The target is Rpl7ae, from Enterocytozoonidae.

Target sequence: MEQREILSEKKSAVLFKLIGEYHNSKNIKKGINETIKAIKDGSALCVVLANDSVPMCLTDSITLLCEQQGTSYVYVQSKDSLGKACKLPLDTISVAIVEKKNEDNTRLNKDFSEFL

Starting binder: SIYTIKEMKDKVKLYDKDVKEAVKSFKKVTKERANIDLSDKLAKESAAIMHKLSKAIVEKQEELENN

Co-folded model of the target and the binder:
């Protein structure tokens, strides 16, 4: 891909509010290592990536893995904003929105379907 | 991606054998192909992450090719 498609400010704000709710319900995994695991085990509904990550090859490689596994991904503008949405004290370049095994994911799937 | 899948296979093997050489190689490739001068600390951290990603990508590619 020659160009990243970054969510608008309006869609980013909606996503960040949803991420805050998903943090409270323990439906997110934070950081690259947890994101990779969630993609590999098929629990990742969507992966959220920061456009200002350095080096950018890391997030580009995450999107390659997502494409291989059929996992949706979106970019947001800033790792600082993503970290704050996840209630982390530091910047975060990737977060996975995850389904939980043996639990009702109906609300999660409905909310995210309407968002997309 | 900075690497092709064939290159990812070779870089995974290098990292498993000699982390210091793999970090040097990653720093060199990043400068040559992306024109980014990584600090030693960031190069070490990023190479470790890239190693995990490369292993996952290679493993999935092999599954897809065998089916």
């Amino acid at each position: 891909m020659e160009q990243r498609e970054i969510l608008s400010e309006k869609k980013s704000a909606v996503l960040f509010k949803l991420i805050g709710e998903y943090h409270n319900s323990k439906n997110i995994k934070k950081g690259i290592n947890e994101t990779i695991k969630a993609i590999k085990d098929g629990s990742a509904l969507c992966v959220v990536l920061a456009n200002d990550s350095v080096p950018m090859c890391l997030t580009d490689s995450i999107t390659l893995l997502c494409e291989q596994q059929g996992t949706s991904y979106v970019y947001v503008q800033s790792k600082d904003s993503l970290g704050k949405a996840c209630k982390l004290p530091l910047d975060t370049i990737s977060v996975a929105i995850v389904e939980k095994k043996n639990e009702d994911n109906t609300r999660l799937n409905k909310d995210f379907s309407e968002f997309l | 991606s900075i690497y092709t899948i064939k290159e990812m296979k070779d870089k995974v093997k290098l990292y498993d054998k000699d982390v210091k050489e793999a970090v040097k190689s990653f720093k060199k490739v990043t400068k040559e192909r992306a024109n980014i001068d990584l600090s030693d600390k960031l190069a070490k951290e990023s190479a470790a992450i890239m190693h995990k990603l490369s292993k996952a990508i290679v493993e999935k590619q092999e599954e897809l090719e065998n089916n």

All structures here were computed, and each change in binding is a model's judgment of the interface, not a measurement.

The I2L/L42I/Q61N mutant came out far behind the starting design in the prediction. In the binder, loop residue I2 had rested on the target's C57, while in helix 3 L42 had grazed target V54 and Q61 had hydrogen-bonded to target Q68. The swaps looked mild, yet the model could no longer place the binder reliably, and no single one could be blamed. The starting design remained the reference.

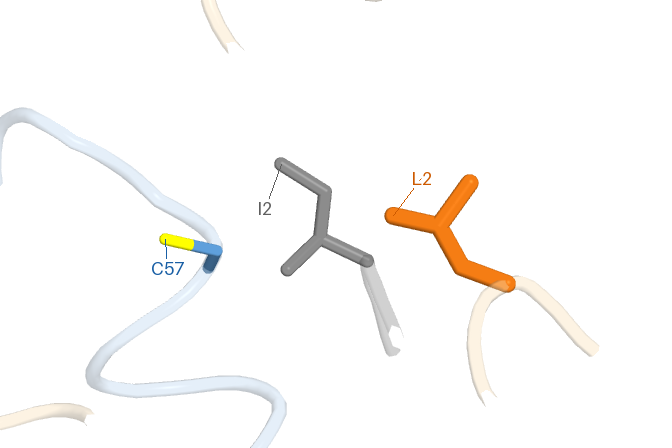
I2L overlaid on the earlier pose near target C57, with the old side chain in gray, the new one in orange and target residues in blue. Here and below, any dashes link polar atoms that lie close in one sampled model; the text counts only contacts that most of the models share.

I2K on its own was inferior by the score and was dropped. The lysine traded the nonpolar contact with target C57 for a salt bridge to target E67. Binder K52 gained a contact with target I36, but binder L53 left target L58 and binder Q61 lost its hydrogen bond. The charge pair apparently did not cover those losses.

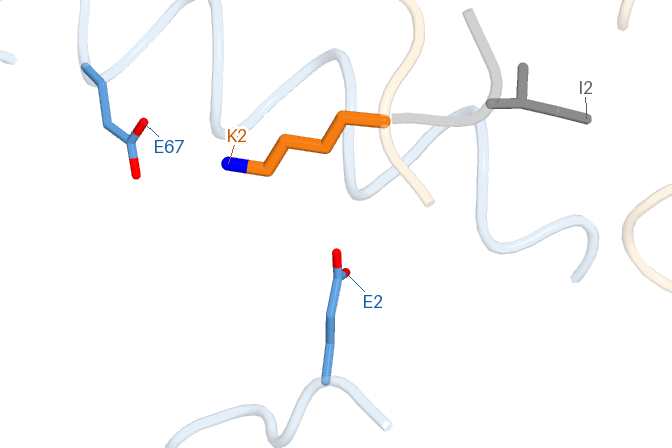
I2K with target E2 and E67, the old binder overlaid on the new pose.

With M8V/F26Y/I49L, predicted binding was sharply reduced. Binder M8, in helix 1, had only brushed target L64, but F26 in helix 2 had lain against target C57, and I49 in helix 3 against target I32 and L58. Shortening, a new hydroxyl or altered branching could each have spoiled the fit, and no dependable complex emerged to tell them apart.

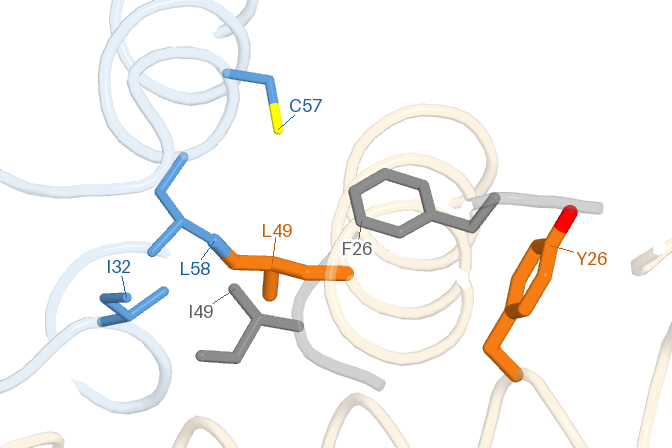
I49L and F26Y with target I32, C57 and L58.

I36Q/L42K was much less likely to bind, by the model, which found no convincing pose. The binder's loop residue I36 had made no lasting contact, and its L42 had sat at the edge of target V54. A charge beside that valine may have been unwelcome, though the lysine was not tested alone.

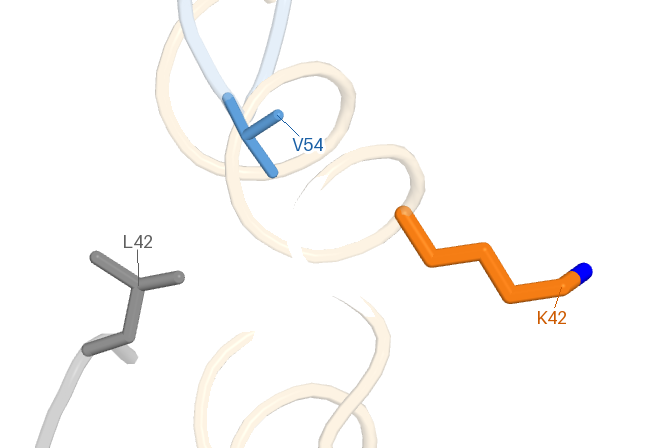
L42K overlaid on the earlier pose beside target V54.

For T30V/I36Q/I57V the predicted effect was positive, and this mutant became the reference. V30, in binder helix 2, lightly touched target P55 and C57, where threonine had made no steady contact. The new Q36 hydrogen-bonded to the backbone of target M56. In helix 3, the smaller V57 gave up target S61 but kept L64, L65 and Q68, including the backbone hydrogen bond to Q68. Binder M8 also settled onto target L64. The gain belonged to the swaps as a group, though it showed that glutamine at 36 was not harmful in every setting.

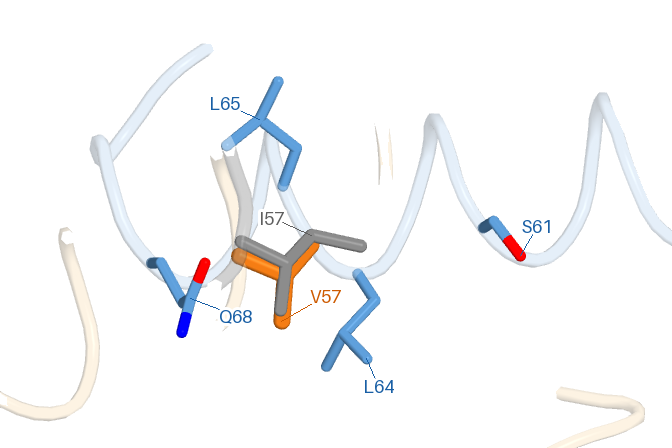
I57V with target S61, L64, L65 and Q68.

I2L/I5Y/L42F fell far behind the new reference in the prediction, with no trustworthy pose. Binder I2 had contacted target C57, I5 in helix 1 had skimmed target L64 and Q68, and L42 had by now packed against target V54 and P55. The aromatic rings may have been too bulky, but their effects could not be separated from that of I2L.

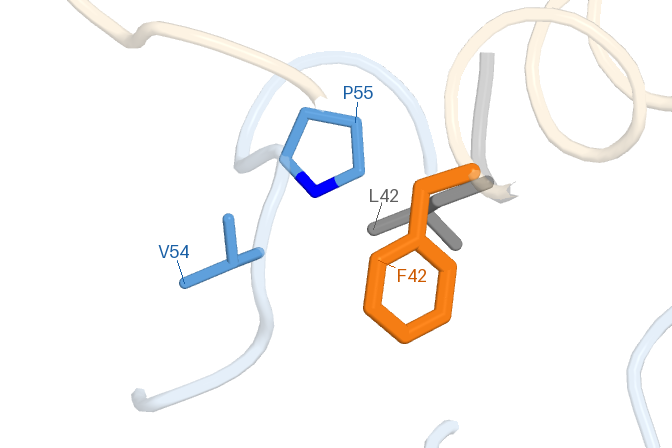
L42F with target V54 and P55.

D10N left predicted binding essentially unchanged and was not kept. Neither the aspartate nor the asparagine at this spot in binder helix 1 held a contact with the target, so removing the charge probably mattered little to the interface.

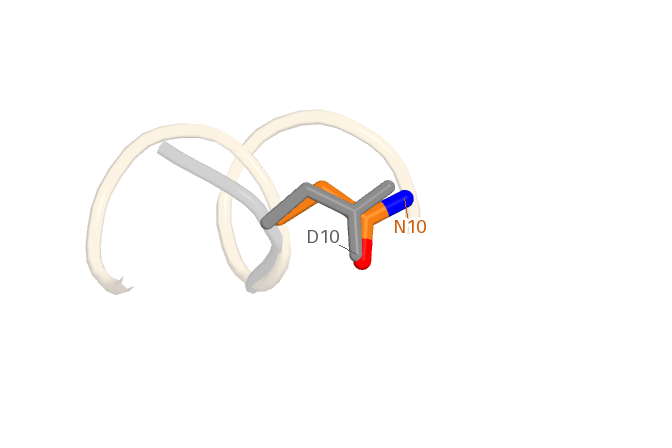
D10N, with no target residue close enough to be drawn.

The predicted effect of I49D was strongly negative. The binder's isoleucine had packed against target I32 and L58, and with aspartate there the model could not settle on a complex. Setting a carboxylate against hydrocarbon costs it favorable contacts with water, a price this reference seemed unable to absorb.

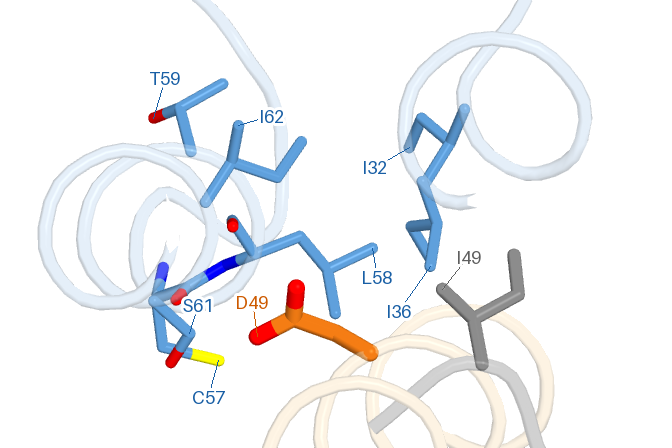
I49D overlaid on the earlier pose, among target residues including I32, I36 and L58.

I2K, tried again on the current reference, was far inferior by the score. Binder I2 had still been resting on target C57, and this time the lysine yielded no credible pose. On both backgrounds, the nonpolar side chain seemed to suit the spot better than a charged one.

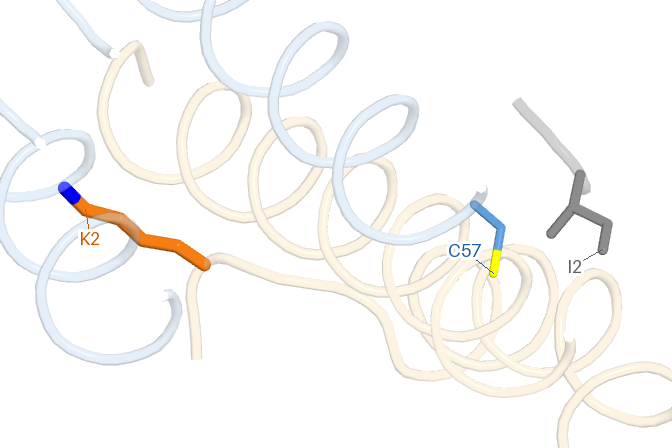
I2K overlaid on the earlier pose near target C57.

Q36E made the binder much less likely to bind, by the model, and left its placement uncertain. The binder's glutamine had hydrogen-bonded to the backbone of target M56. Glutamate has nearly the same shape, but it is charged and its side chain cannot ordinarily donate a hydrogen bond. Either difference could account for the drop.

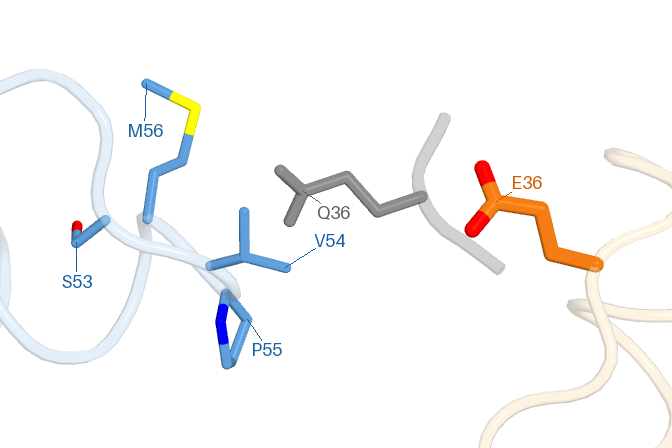
Q36E overlaid on the earlier pose beside target S53, V54, P55 and M56.

Predicted binding fell steeply with A56S/V57A, and no reliable pose remained. In binder helix 3, A56 had packed against target K40 and L65, and V57 against target L64, L65 and Q68. One swap added polarity and the other removed bulk, so together they probably weakened the nonpolar cover over L65.

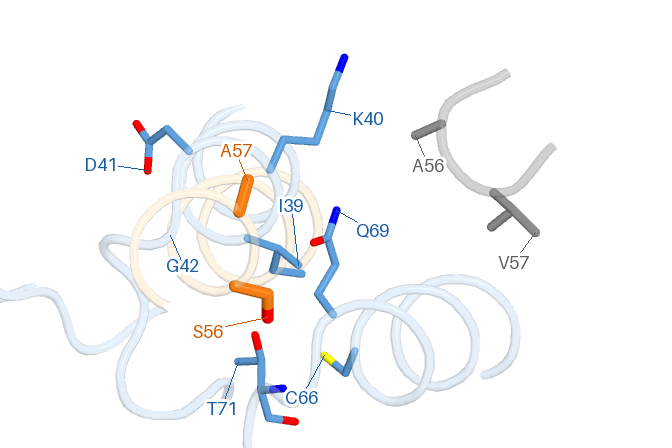
V57A and A56S overlaid on the earlier pose, with target residues including K40, C66 and Q69.

K52Q/L53K/V57M also came out far behind in the prediction, without a well-defined complex. Binder K52 had only grazed target N33, whereas L53 had nestled among target I36, S61 and I62. Putting a charge into that largely nonpolar site was a plausible cause, but the longer methionine could also have crowded target L64 and L65.

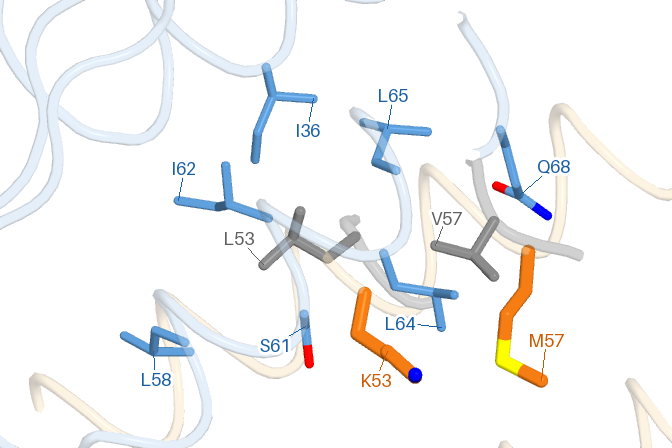
L53K and V57M overlaid on the earlier pose, with target residues including I36, I62, L64 and L65.

By the score, K52R was about level with the reference, which stayed in place. The arginine, in binder helix 3, hydrogen-bonded to target N33, which the lysine had hardly reached. Such a bond may add little when water can satisfy both partners just as well.

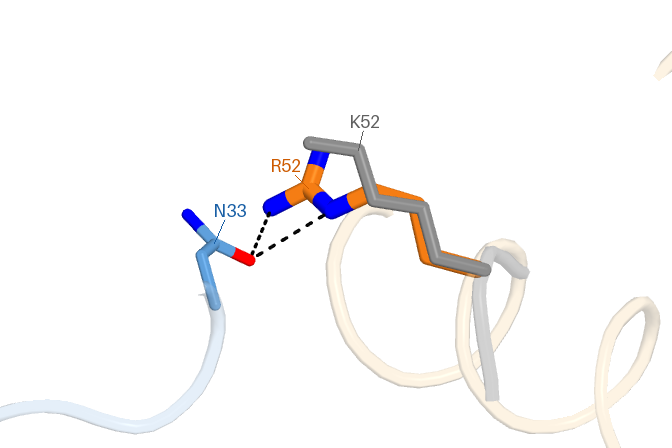
K52R with target N33.

A34Y/I49D improved predicted binding and became the reference. The alanine in binder helix 2 had made no steady contact, but tyrosine reached target M56 and C57 and hydrogen-bonded to target D60. Binder F26 and V30 both gained packing on target P55, and D49 lay against target I32 and L58 as the isoleucine had. Since I49D alone had done so poorly on the same background, the tyrosine evidently made the difference. The aspartate was carried along with no sign that it helped.

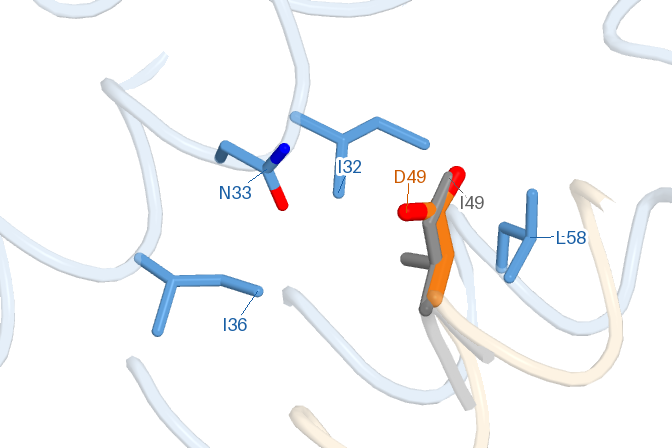
I49D with target I32, N33, I36 and L58.

I5M/V57P had a strongly negative predicted effect, and the model lost a dependable pose. Binder I5 had only skimmed target L64, while V57 had packed on target L64, L65 and Q68 and made a backbone hydrogen bond to Q68. Proline lacks a backbone NH and tends to kink helices, making it the likelier culprit, although it was not isolated.

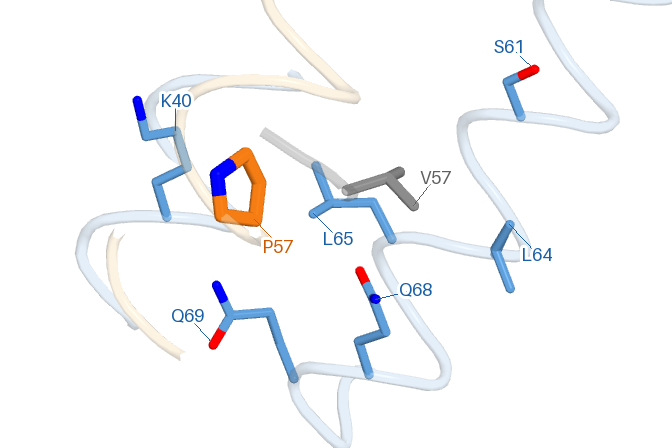
V57P overlaid on the earlier pose, with target residues including L64, L65 and Q68.

Y34V was far inferior by the score, with no convincing complex. Valine has neither the reach of the binder's tyrosine toward target M56 and C57 nor a hydroxyl for target D60. The result supported the idea that Y34 was anchoring a design that carried D49.

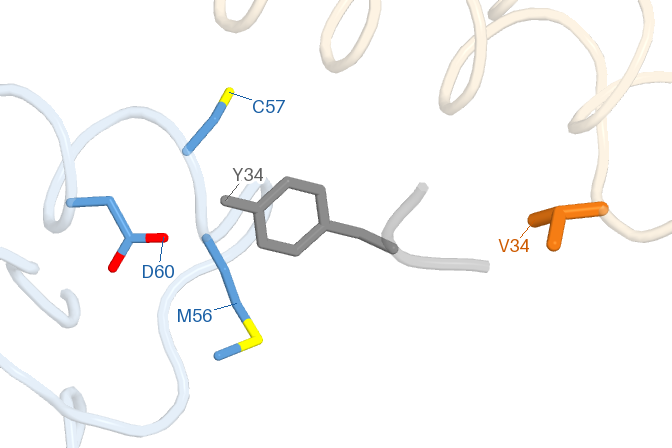
Y34V overlaid on the earlier pose near target M56, C57 and D60.

The M50F mutant was more likely to bind, by the model, and took over as the reference. In binder helix 3, methionine had touched target L58 and S61, and phenylalanine kept only L58. Around it, binder M8 picked up target S61, and binder Y3 replaced I2 on target C57. The stiffer ring may have helped its neighbors seat themselves, since its own contacts did not explain the gain.

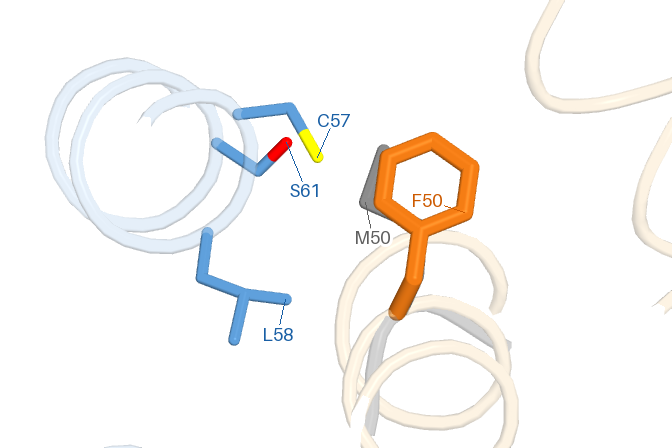
M50F with target C57, L58 and S61.

With I5Y/F26Y, predicted binding was reduced, so neither swap was kept. Binder Y26 held on to target C57 but lost P55, and Y5 brushed only target Q68, no longer L64. The recent contacts of binder Y3 with target C57 and binder M8 with target S61 disappeared too. Packing seemed to have loosened, though either tyrosine could have been responsible.

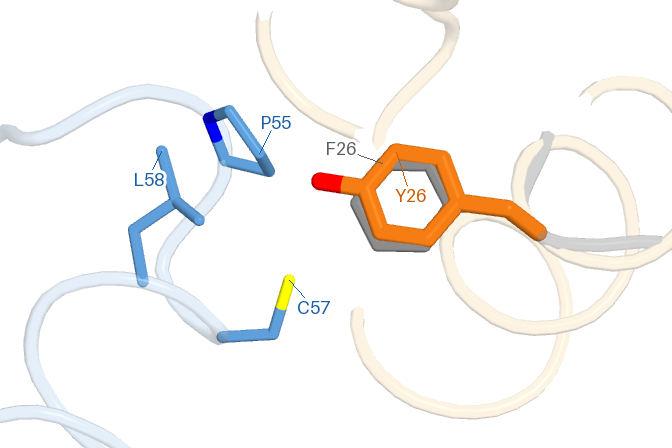
F26Y with target P55, C57 and L58.

Y3F/V29S came out ahead in the prediction and was carried forward. In the binder's opening loop, F3 stayed on target C57 without the hydroxyl, while position 29 in helix 2 made no steady target contact before or after. Binder F50 now reached target C57, and binder K60 hydrogen-bonded to target Q69. Meanwhile binder Q36 stopped packing on target V54, and binder V57 on target Q68. These mixed shifts did not reveal which swap had helped.

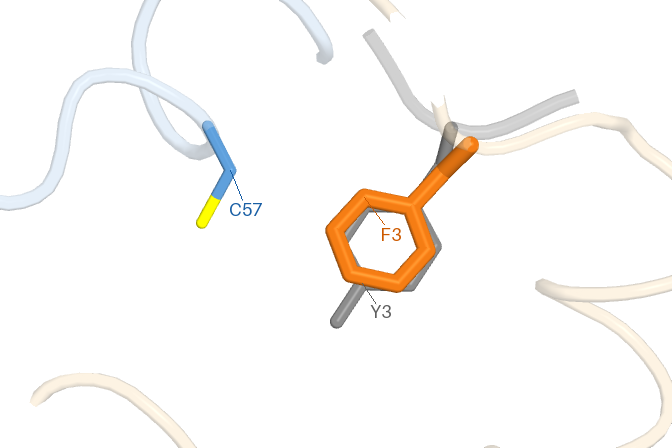
Y3F with target C57.

That mutant was the best design overall, far superior to the start by the score and with a confidently modelled interface. It carried Y3F/V29S/T30V/A34Y/I36Q/I49D/M50F/I57V.

Final binder: SIFTIKEMKDKVKLYDKDVKEAVKSFKKSVKERYNQDLSDKLAKESAADFHKLSKAVVEKQEELENN

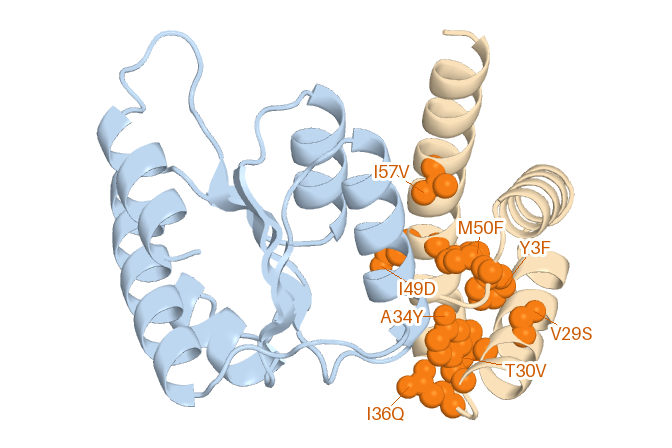
The final complex, with the target in pale blue, the binder in pale orange and the side chains that differ from the start as orange spheres.

The predictions favored a binder that wrapped the target's V54 to L58 stretch in nonpolar side chains. Phenylalanines at binder positions 3, 26 and 50 surrounded target C57, while V30, L38 and L42 covered target P55 and V54. The best-supported individual choices were F50, a tyrosine at 34 able to pack and also bond to target D60, and a neutral glutamine at 36 for the backbone of target M56.

Along binder helix 3, the favored designs kept leucine at 53 against target I32, I36, L58, S61 and I62, with compact nonpolar A56 and V57 over target L65 and, for V57, L64. Polar partners lined that patch: binder K52 with target N33, E59 with target K40, K60 with target Q69, and Q61 with target Q68.

The predictions argued against lysine at binder position 2, glutamate at 36 and valine in place of Y34, and aspartate at 49 was tolerated only alongside that tyrosine. More tentatively, because these swaps came in groups, they disfavored replacing L42, tyrosine at 26, a charge at 53, and alanine, methionine or proline at 57. A new polar contact was not enough by itself, and the model preferred designs that added such bonds while preserving the nonpolar packing around them.